# Antibody mutations against an RmlD-like domain protein

The target is an RmlD-like substrate binding domain-containing protein from Cyanobacteriota.

Target sequence (residues cited without a prefix): MLYPQVTICRMPLMFGTAPAQSSRFIQPFIRVLRSHQPLALFTDEWRTPVSATTAAQGLLLALNHPGELFHLGGKERISRYQFGQLMAESLHLPTELIQPARQQDVPMAAPRPQDVSLDSSKAFSLGYNPPSLQTQLQALQGQV

Starting Fv (heavy chain H: and light chain L:, each numbered sequentially): VH: QVQLQESGPGLVKPSETLSLTCTVSGFSITKYQWHWVRQAPGKGLEWLGVIFVGRGTIYNTPFTSRLTISVDTSKNQFSLKLSSVTAADTAVYYCARRGNLAFDHWGQGTLVTVSS VL: EIVLTQSPDFQSVTPKEKVTITCRASQSVFSILHWYQQKPDQSPKLLIKHASTLVSGIPSRFSGSGSGTDFTLTINSLEAEDAATYYCQQKFDIEVTFGQGTKLEIK

Predicted starting complex, target first:
């Protein structure tokens, strides 16, 4: 460790505002659903996502704890498919276009990790308090 | 305006295959997700499965070995086949459309009795 | 699998009373929970979608609340025509599940 006072934060999958044509996490999903096209999402990929705003609050908390390691994931472990359902419901997008898929049904150049969810209980105990994913997604209405 | 109507035999012998068809009118079957739900006499609602037209099917776990849901887009129909039936499969069978996460349209239901 | 447990299974009620039916999910379904009314020999009828949104044409005496794991259907000032079985339903995961049902009878 070159800098023993450095705080290290492990970041989760993050979502936020971006231009409609962006390739950031949720923007392609929103674009597909708004075009009334099917969106296939994996049921066997697990994450603990947060909004970029929530992640920033976690980073600010972490600045007060030098020399520590934090995970800044959300409180909810969710599959990509479940996240899509919640996102579409929260943003008033057509949920009937979201279809389940599994990694075994898609050819891939390399295997993808199925579960990259984070245990962030240390950060929670120190005051990191992510809202529900529904609340975080609803805050994006009119901005995506 | 969207209407769903179940049809098929009302009596099926044990060990045989239960076969039902849902005819959809007022809407193209290619647009939505199409479900089968059943209800044994005096019991609650039990979801059987769904077909995503052109994409595949998902079955409730206890039925994965016996259930087949298929579609005929030229007739605007989807169908259920349940193999190796027993008296426990006696129920009213409903077809339903899912819109925006909820079942917004249901057929009237058809009673299928499994009896020797 | 997400299990939905309703309470009570059965309730005998007097007209004009307030009736409360609960649905508890085994894991969070956020607000993706719906309520259906089923009268004898009829198909289920959607009453409330997304925990609290009253469907067009349903009387305003019906309301829903809750999020996460605990949900409530309320009938303010029960009417005789409300005698039915009520079901909660979730579609947050790939498999759909229903609660076991709550039967209301009028005394």
């Amino acid at each position: 460790m070159l800098y023993p006072q450095v705080t290290i934060c492990r970041m989760p999958l993050m979502f936020g505002t971006a231009p409609a044509q962006s390739s950031r996490f949720i923007q392609p999903f929103i674009r597909v659903l708004r075009s009334h096209q099917p969106l296939a999402l994996f049921t066997d990929e697990w994450r603990t996502p947060v909004s970029a705003t929530t992640a920033a609050q976690g980073l600010l908390l972490a600045l007060n704890h030098p020399g520590e390691l934090f995970h800044l994931g959300g409180k909810e472990r969710i599959s990509r498919y479940q996240f899509g359902q919640l996102m579409a419901e929260s943003l008033h997008l057509p949920t009937e276009l979201i279809q389940p898929a599994r990694q075994q049904d898609v050819p891939m150049a390399a295997p993808r990790p199925q579960d990259v969810s984070l245990d962030s209980s240390k950060a929670f105990s120190l005051g990191y308090n992510p809202p529900s994913l529904q609340t975080q997604l609803q805050a994006l209405q009119g901005q995506v | 305006q969207v209407q769903l109507q179940e049809s098929g035999p009302g009596l099926v012998k044990p060990s045989e295959t239960l076969s039902l068809t849902c005819t959809v009118s007022g809407f193209s079957i290619t647009k939505y997700q199409w479900h089968w739900v059943r209800q044994a006499p005096g019991k609650g609602l039990e979801w059987l499965g769904v077909i995503f037209v052109g994409r595949g099917t998902i079955y409730n776990t206890p039925f994965t070995s016996r259930l087949t849901i298929s579609v005929d887009t030229s007739k605007n129909q989807f169908s259920l086949k349940l193999s190796s039936v027993t008296a426990a499969d006696t129920a009213v069978y409903y077809c339903a459309r899912r819109g925006n996460l909820a079942f917004d349209h249901w057929g009237q239901g058809t009673l299928v009795t499994v009896s020797s | 699998e997400i299990v939905l447990t309703q309470s009570p299974d059965f309730q005998s009620v007097t007209p004009k009373e307030k009736v409360t039916i609960t649905c508890r999910a085994s894991q969070s379904v956020f607000s993706i929970l719906h309520w259906y009314q089923q009268k004898p020999d009829q198909s289920p009828k959607l009453l409330i979608k997304h925990a609290s949104t009253l469907v067009s044409g349903i009387p305003s005496r019906f309301s829903g609340s809750g999020s996460g794991t605990d949900f409530t259907l309320t009938i303010n000032s029960l009417e005789a025509e409300d005698a039915a079985t009520y079901y909660c339903q979730q579609k947050f995961d790939i498999e759909v599940t229903f609660g076991q049902g709550t039967k209301l009878e009028i005394k």

Every structure and effect on binding described here comes from a computer's assessment of the interface, not from measurement.

## H:Q33Y, H:L101W and L:I94F

Problem: What happens when H:Q33Y, H:L101W and L:I94F put aromatic rings into CDR-H1, CDR-H3 and CDR-L3?

Solution: The combination is predicted to be very damaging, so the starting Fv remains the working design. Originally, H:Gln33 hydrogen-bonds to the target's Glu96 backbone, H:Leu101 rests against Glu89 and Thr95, and L:Ile94 meets Thr43 and Tyr81. The mutant cannot be placed reliably on the target. Crowding is plausible, but no single ring can be blamed.

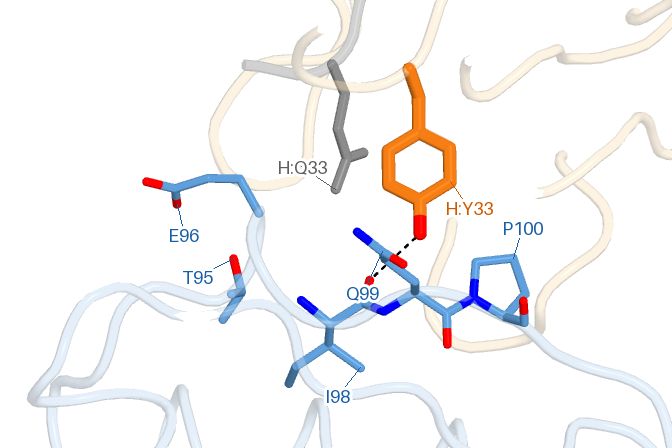
H:Q33Y near Glu96 and Ile98, with the old side chain gray, the new one orange and target residues blue. In every panel, a dashed line is a polar contact in that particular model; the description keeps to bonds found in a majority of the models.

## H:R55H and H:I58F

Problem: How does CDR-H2 respond to H:R55H with H:I58F?

Solution: The modelled interaction gets stronger, and both mutations are kept. H:His55 gives up arginine's contact with Pro38, preserves the hydrogen bond to Gln99 and adds one to the Pro100 backbone. H:Phe58 lies against Pro100, as isoleucine did. Either change might outweigh the loss of L:Lys91's bond to Tyr81.

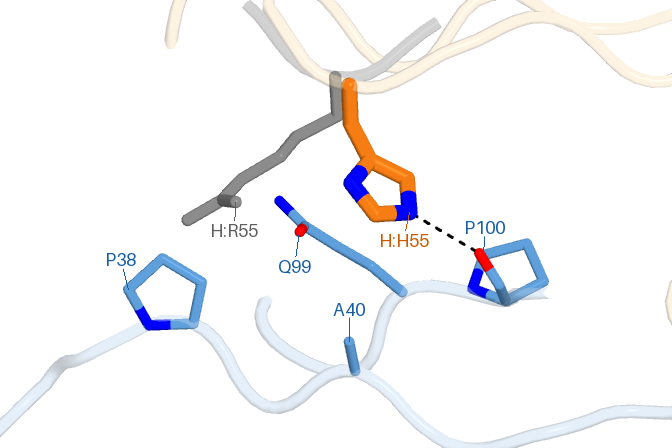
H:R55H beside target Pro38, Gln99 and Pro100.

## L:F92L

Problem: What does L:F92L, a smaller hydrophobic residue in CDR-L3, do?

Solution: It is expected to enhance affinity and joins the working design. Leucine leaves Ile78 but stays against Gln82, and its backbone now hydrogen-bonds to Gln85. Neighbouring L:Lys91 gains bonds to Tyr81 and Gln85, although H:Arg98 loses its bonding to Thr95. Less bulk may let the loop settle against the target helix.

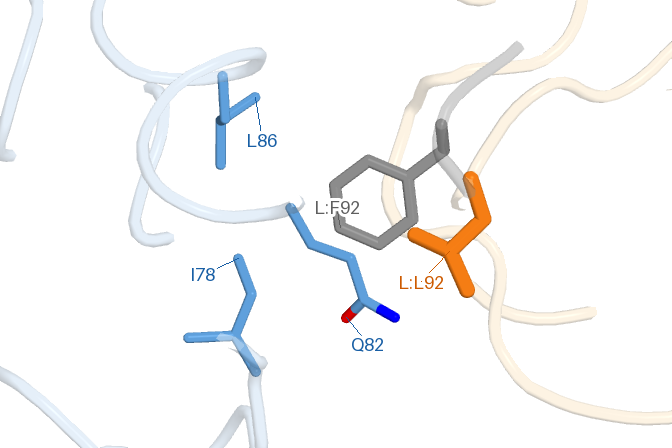
L:F92L with target Ile78, Gln82 and Leu86.

## H:Y32K and H:Q33Y

Problem: How do H:Y32K and H:Q33Y fare together in CDR-H1?

Solution: They are predicted to impair binding and are dropped. H:Lys32 adds a salt bridge where tyrosine simply touched Glu96, and H:Tyr33 extends glutamine's hydrogen bonding to the Ile98 backbone. However, H:Phe52 comes away from Gln99 and Pro100, and H:His55 loses its bond to Pro100. The new polar contacts apparently cannot repay that cost to CDR-H2.

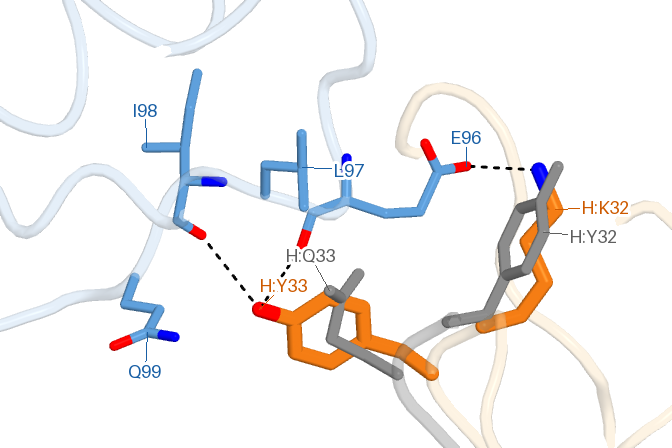
H:Y32K and H:Q33Y alongside target Glu96 through Gln99.

## L:L92E

Problem: What follows when L:L92E places a charge in CDR-L3?

Solution: A large drop in affinity is expected, so leucine stays. It sat against Gln82 with its backbone bonded to Gln85, whereas the glutamate mutant has no dependable binding pose. A carboxylate may be costly to shield from water here.

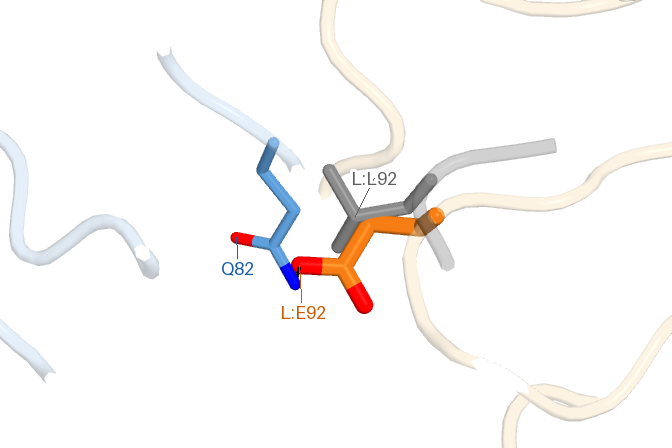
L:L92E next to target Gln82.

## H:H55G and H:L101M

Problem: What is the effect of H:H55G in CDR-H2 plus H:L101M in CDR-H3?

Solution: The modelled interaction gets weaker, and the pair is set aside. Glycine forfeits histidine's bonds to Gln99 and Pro100. Flexible methionine keeps leucine's contacts with Gln85 and Thr95 and reaches Glu89, but L:Lys91 and L:Leu92 stop bonding to Gln85. This mutant cannot separate the two mutations' effects.

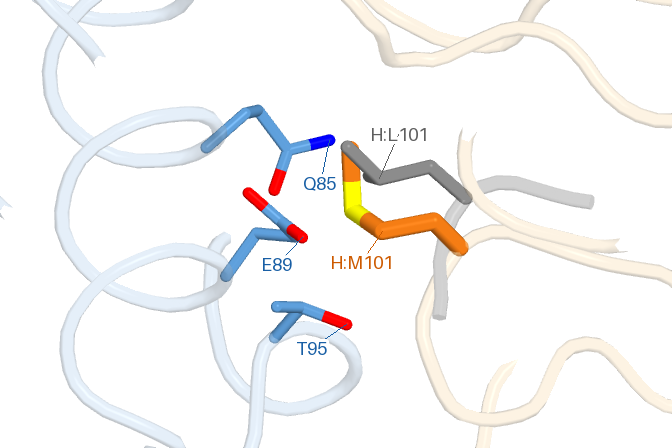
H:L101M among target Gln85, Glu89 and Thr95.

## H:N100L

Problem: How does H:N100L, a polar-to-hydrophobic swap in CDR-H3, affect binding?

Solution: It is predicted to be very harmful and is not adopted. H:Asn100 only grazes Thr95, yet leucine leaves no trustworthy model of the complex. The contacts do not explain this; asparagine may help shape the loop.

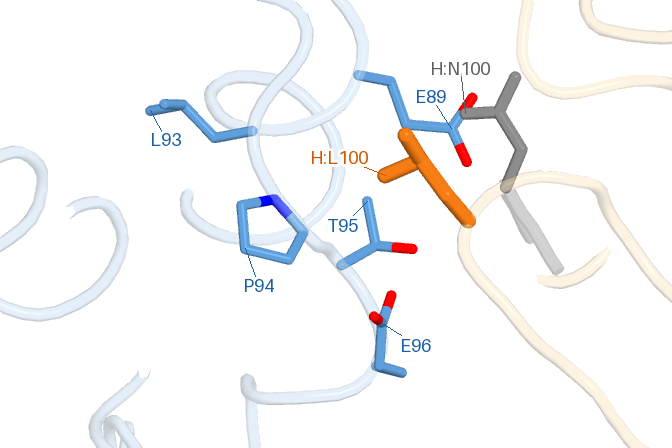
H:N100L near target Glu89, Pro94 and Thr95.

## H:F52T and H:L101R

Problem: What comes of combining H:F52T in CDR-H2 with H:L101R in CDR-H3?

Solution: Binding is predicted to be severely impaired, and neither mutation is kept. H:Phe52 covered Gln99 and Pro100, while H:Leu101 lay against Gln85 and Thr95. With a small polar residue and a charged one in their places, the pose becomes uncertain. Lost hydrophobic packing at either site could be responsible.

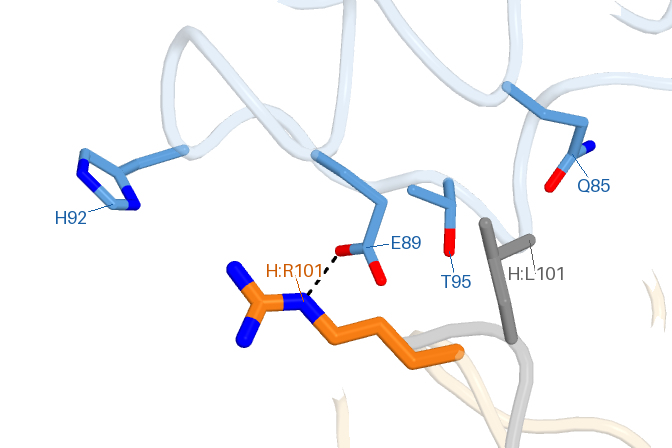
H:L101R with target Gln85, Glu89, His92 and Thr95.

## H:H55G, H:F58H and L:K91G

Problem: What happens with H:H55G and H:F58H in CDR-H2, together with L:K91G in CDR-L3?

Solution: The set is predicted to be advantageous, and this mutant becomes the working design. H:Gly55 loses the bonds to Gln99 and Pro100, H:His58 lacks phenylalanine's steady contact with Pro100, and L:Gly91 merely brushes Gln85 where lysine bonded to it and to Tyr81. Meanwhile, H:Gln33 gains a bond to the Ile98 backbone. These changes, mostly losses, hardly explain the result, though the glycines might relieve strain.

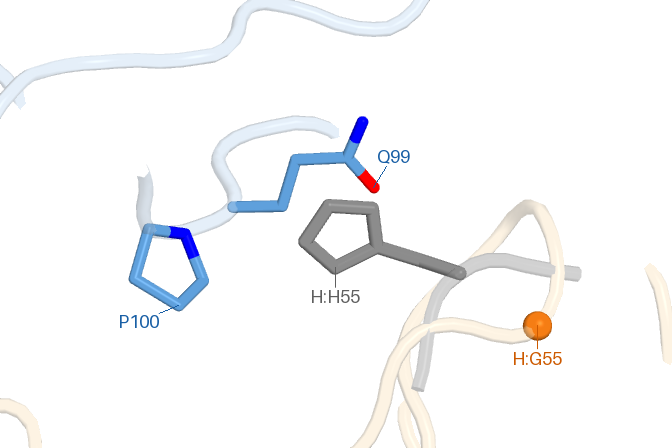
H:H55G beside target Gln99 and Pro100.

## H:H58F

Problem: What does restoring phenylalanine with H:H58F do?

Solution: It is predicted to be tolerated, with no clear gain, so histidine stays. Phenylalanine recovers the Pro100 contact, and the H:Val53 backbone bonds to Gln99. This position seems to accept either ring.

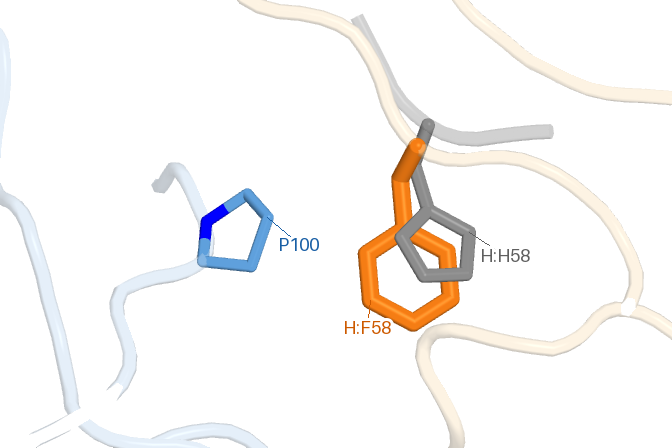
H:H58F next to target Pro100.

## L:F30R

Problem: How does L:F30R, trading a ring for a positive charge in CDR-L1, fare?

Solution: It is expected to reduce affinity, and phenylalanine is retained. The ring spans Glu76, Ile78, Leu86 and Leu133. Arginine keeps Ile78, forms a salt bridge with Glu76 and bonds to the Arg77 backbone, but abandons the leucines. Covering this hydrophobic patch appears to matter more than pairing charges.

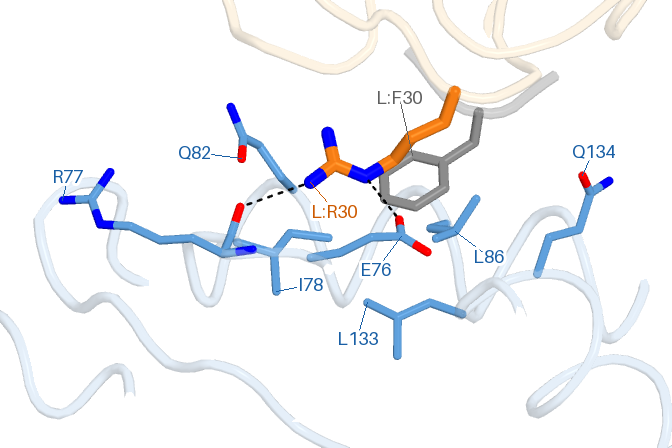
L:F30R with target Glu76, Arg77, Ile78, Leu86 and Leu133.

## H:K31R and L:L92F

Problem: What results from H:K31R in CDR-H1 with L:L92F in CDR-L3?

Solution: The modelled interaction gets much weaker, so both are discarded. H:Arg31 loses lysine's faint contact with Glu96. L:Phe92 reaches Ile78 as well as Gln82, while L:Phe30 loses Ile78. Competition between the rings would fit the earlier preference for L:Leu92, although H:K31R may contribute.

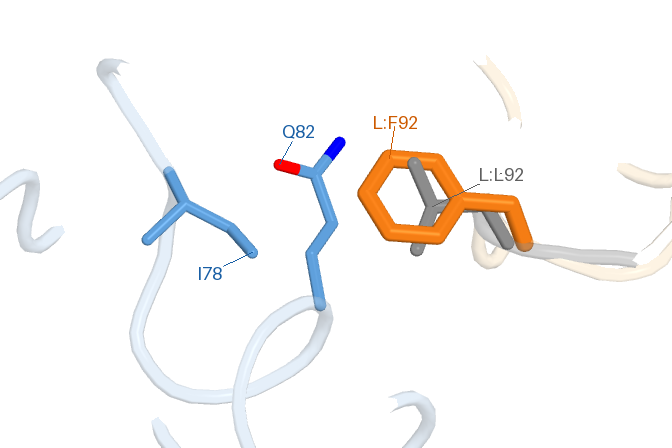
L:L92F beside target Ile78 and Gln82.

## H:V53I

Problem: What does H:V53I, adding a carbon in CDR-H2, change?

Solution: Predicted binding is about the same, and valine remains. Isoleucine exchanges valine's contact with Leu97 for one with Glu96, and its backbone bonds to Gln99. The trade appears even.

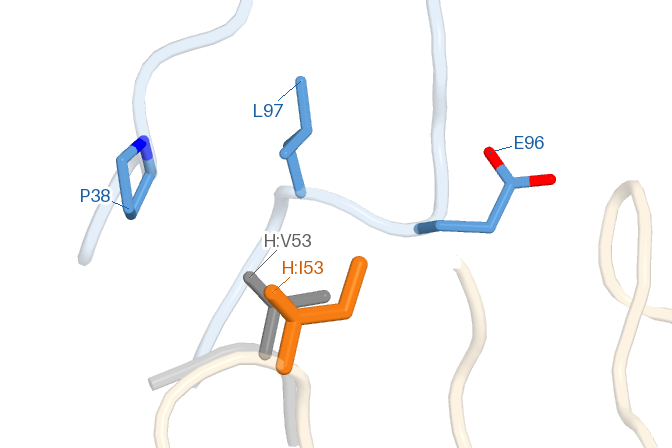
H:V53I near target Pro38, Glu96 and Leu97.

## H:R98S

Problem: What happens when H:R98S shortens a side chain in CDR-H3?

Solution: The mutation is predicted to be highly damaging, so arginine is kept. H:Arg98 makes only glancing contact with Gln85 and Glu96, yet the serine mutant finds no convincing pose. Direct contacts say little here; arginine may support the loop or complement the target's nearby acidic residues.

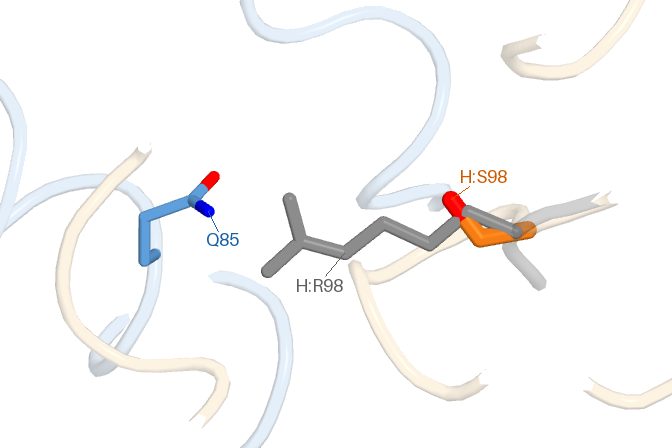
H:R98S laid onto the earlier design's pose, with target Gln85.

## L:F30L and L:V55L

Problem: How do L:F30L in CDR-L1 and L:V55L in CDR-L2 act together?

Solution: They are expected to reduce affinity sharply and are not carried forward. Of phenylalanine's partners, L:Leu30 retains only Glu76. L:Ile32 also loses Leu86, and H:Gln33 loses Glu96. Neither L:Val55 nor L:Leu55 steadily touches the target, so the missing ring is the likelier cause, though it is not tested alone.

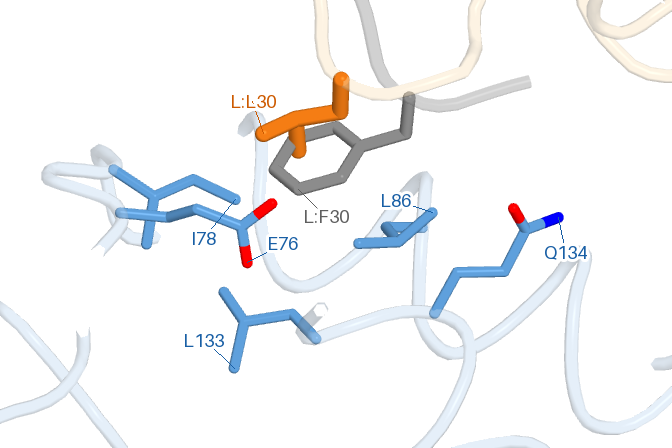
L:F30L with target Glu76, Ile78, Leu86 and Leu133.

## L:E95P

Problem: What does L:E95P, a proline in CDR-L3, do?

Solution: It is predicted to improve binding and enters the working design. Neither glutamate nor proline makes lasting contact with the target, but nearby L:Asp93 now nestles against Gln82. The effect is probably indirect, through a stiffer loop or the removal of a negative charge.

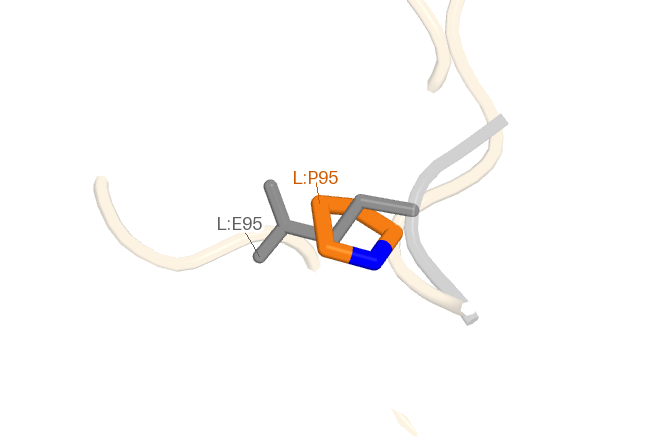
L:E95P, with no target residue close enough to be drawn.

## H:V53I

Problem: How does H:V53I behave with L:Pro95 in place?

Solution: It is predicted to be harmless but no more helpful than before, so valine stays. Contact again shifts from Leu97 to Glu96, suggesting that either branched side chain fits.

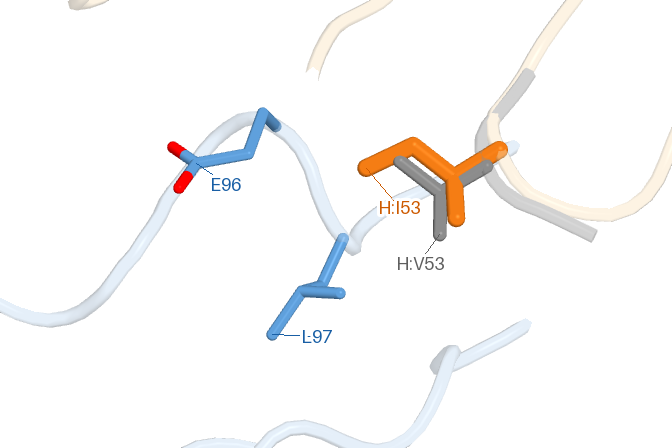
H:V53I beside target Glu96 and Leu97.

## The final design

The best design carries H:R55G, H:I58H, L:K91G, L:F92L and L:E95P. Its interface is modelled with confidence, and it is predicted to bind far better than the starting Fv.

Final sequence: VH: QVQLQESGPGLVKPSETLSLTCTVSGFSITKYQWHWVRQAPGKGLEWLGVIFVGGGTHYNTPFTSRLTISVDTSKNQFSLKLSSVTAADTAVYYCARRGNLAFDHWGQGTLVTVSS VL: EIVLTQSPDFQSVTPKEKVTITCRASQSVFSILHWYQQKPDQSPKLLIKHASTLVSGIPSRFSGSGSGTDFTLTINSLEAEDAATYYCQQGLDIPVTFGQGTKLEIK

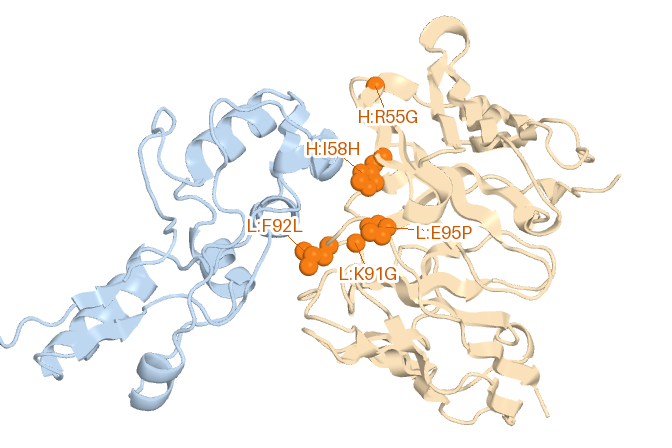
The final complex, with the target pale blue, the binder pale orange and side chains that differ from the start as orange spheres.

## What this target wants from a binder

In the light chain, the predictions favor an aromatic L:Phe30 over the target's Ile78, Leu86 and Leu133, and a moderately sized hydrophobic L:Leu92 against Gln82. L:Pro95 appears to help indirectly, and L:Gly91 bonds to Gln85 through its backbone without needing a side chain.

In the heavy chain, the favored design has polar H:Gln33 bonding to the Glu96 and Ile98 backbone, aromatic H:Phe52 on Gln99 and Pro100, and aliphatic H:Leu101 against Gln85 and Thr95, though these positions are varied only in combinations. H:Arg98 and H:Asn100 are worth preserving despite their sparse contacts, whereas H:Val53 and H:His58 tolerate similarly shaped replacements.

The predictions argue against replacing the L:Phe30 ring, exchanging L:Leu92 for an acid or a bulky ring, and adding several large aromatics at once. They also disfavor salt bridges gained at the expense of existing hydrophobic packing.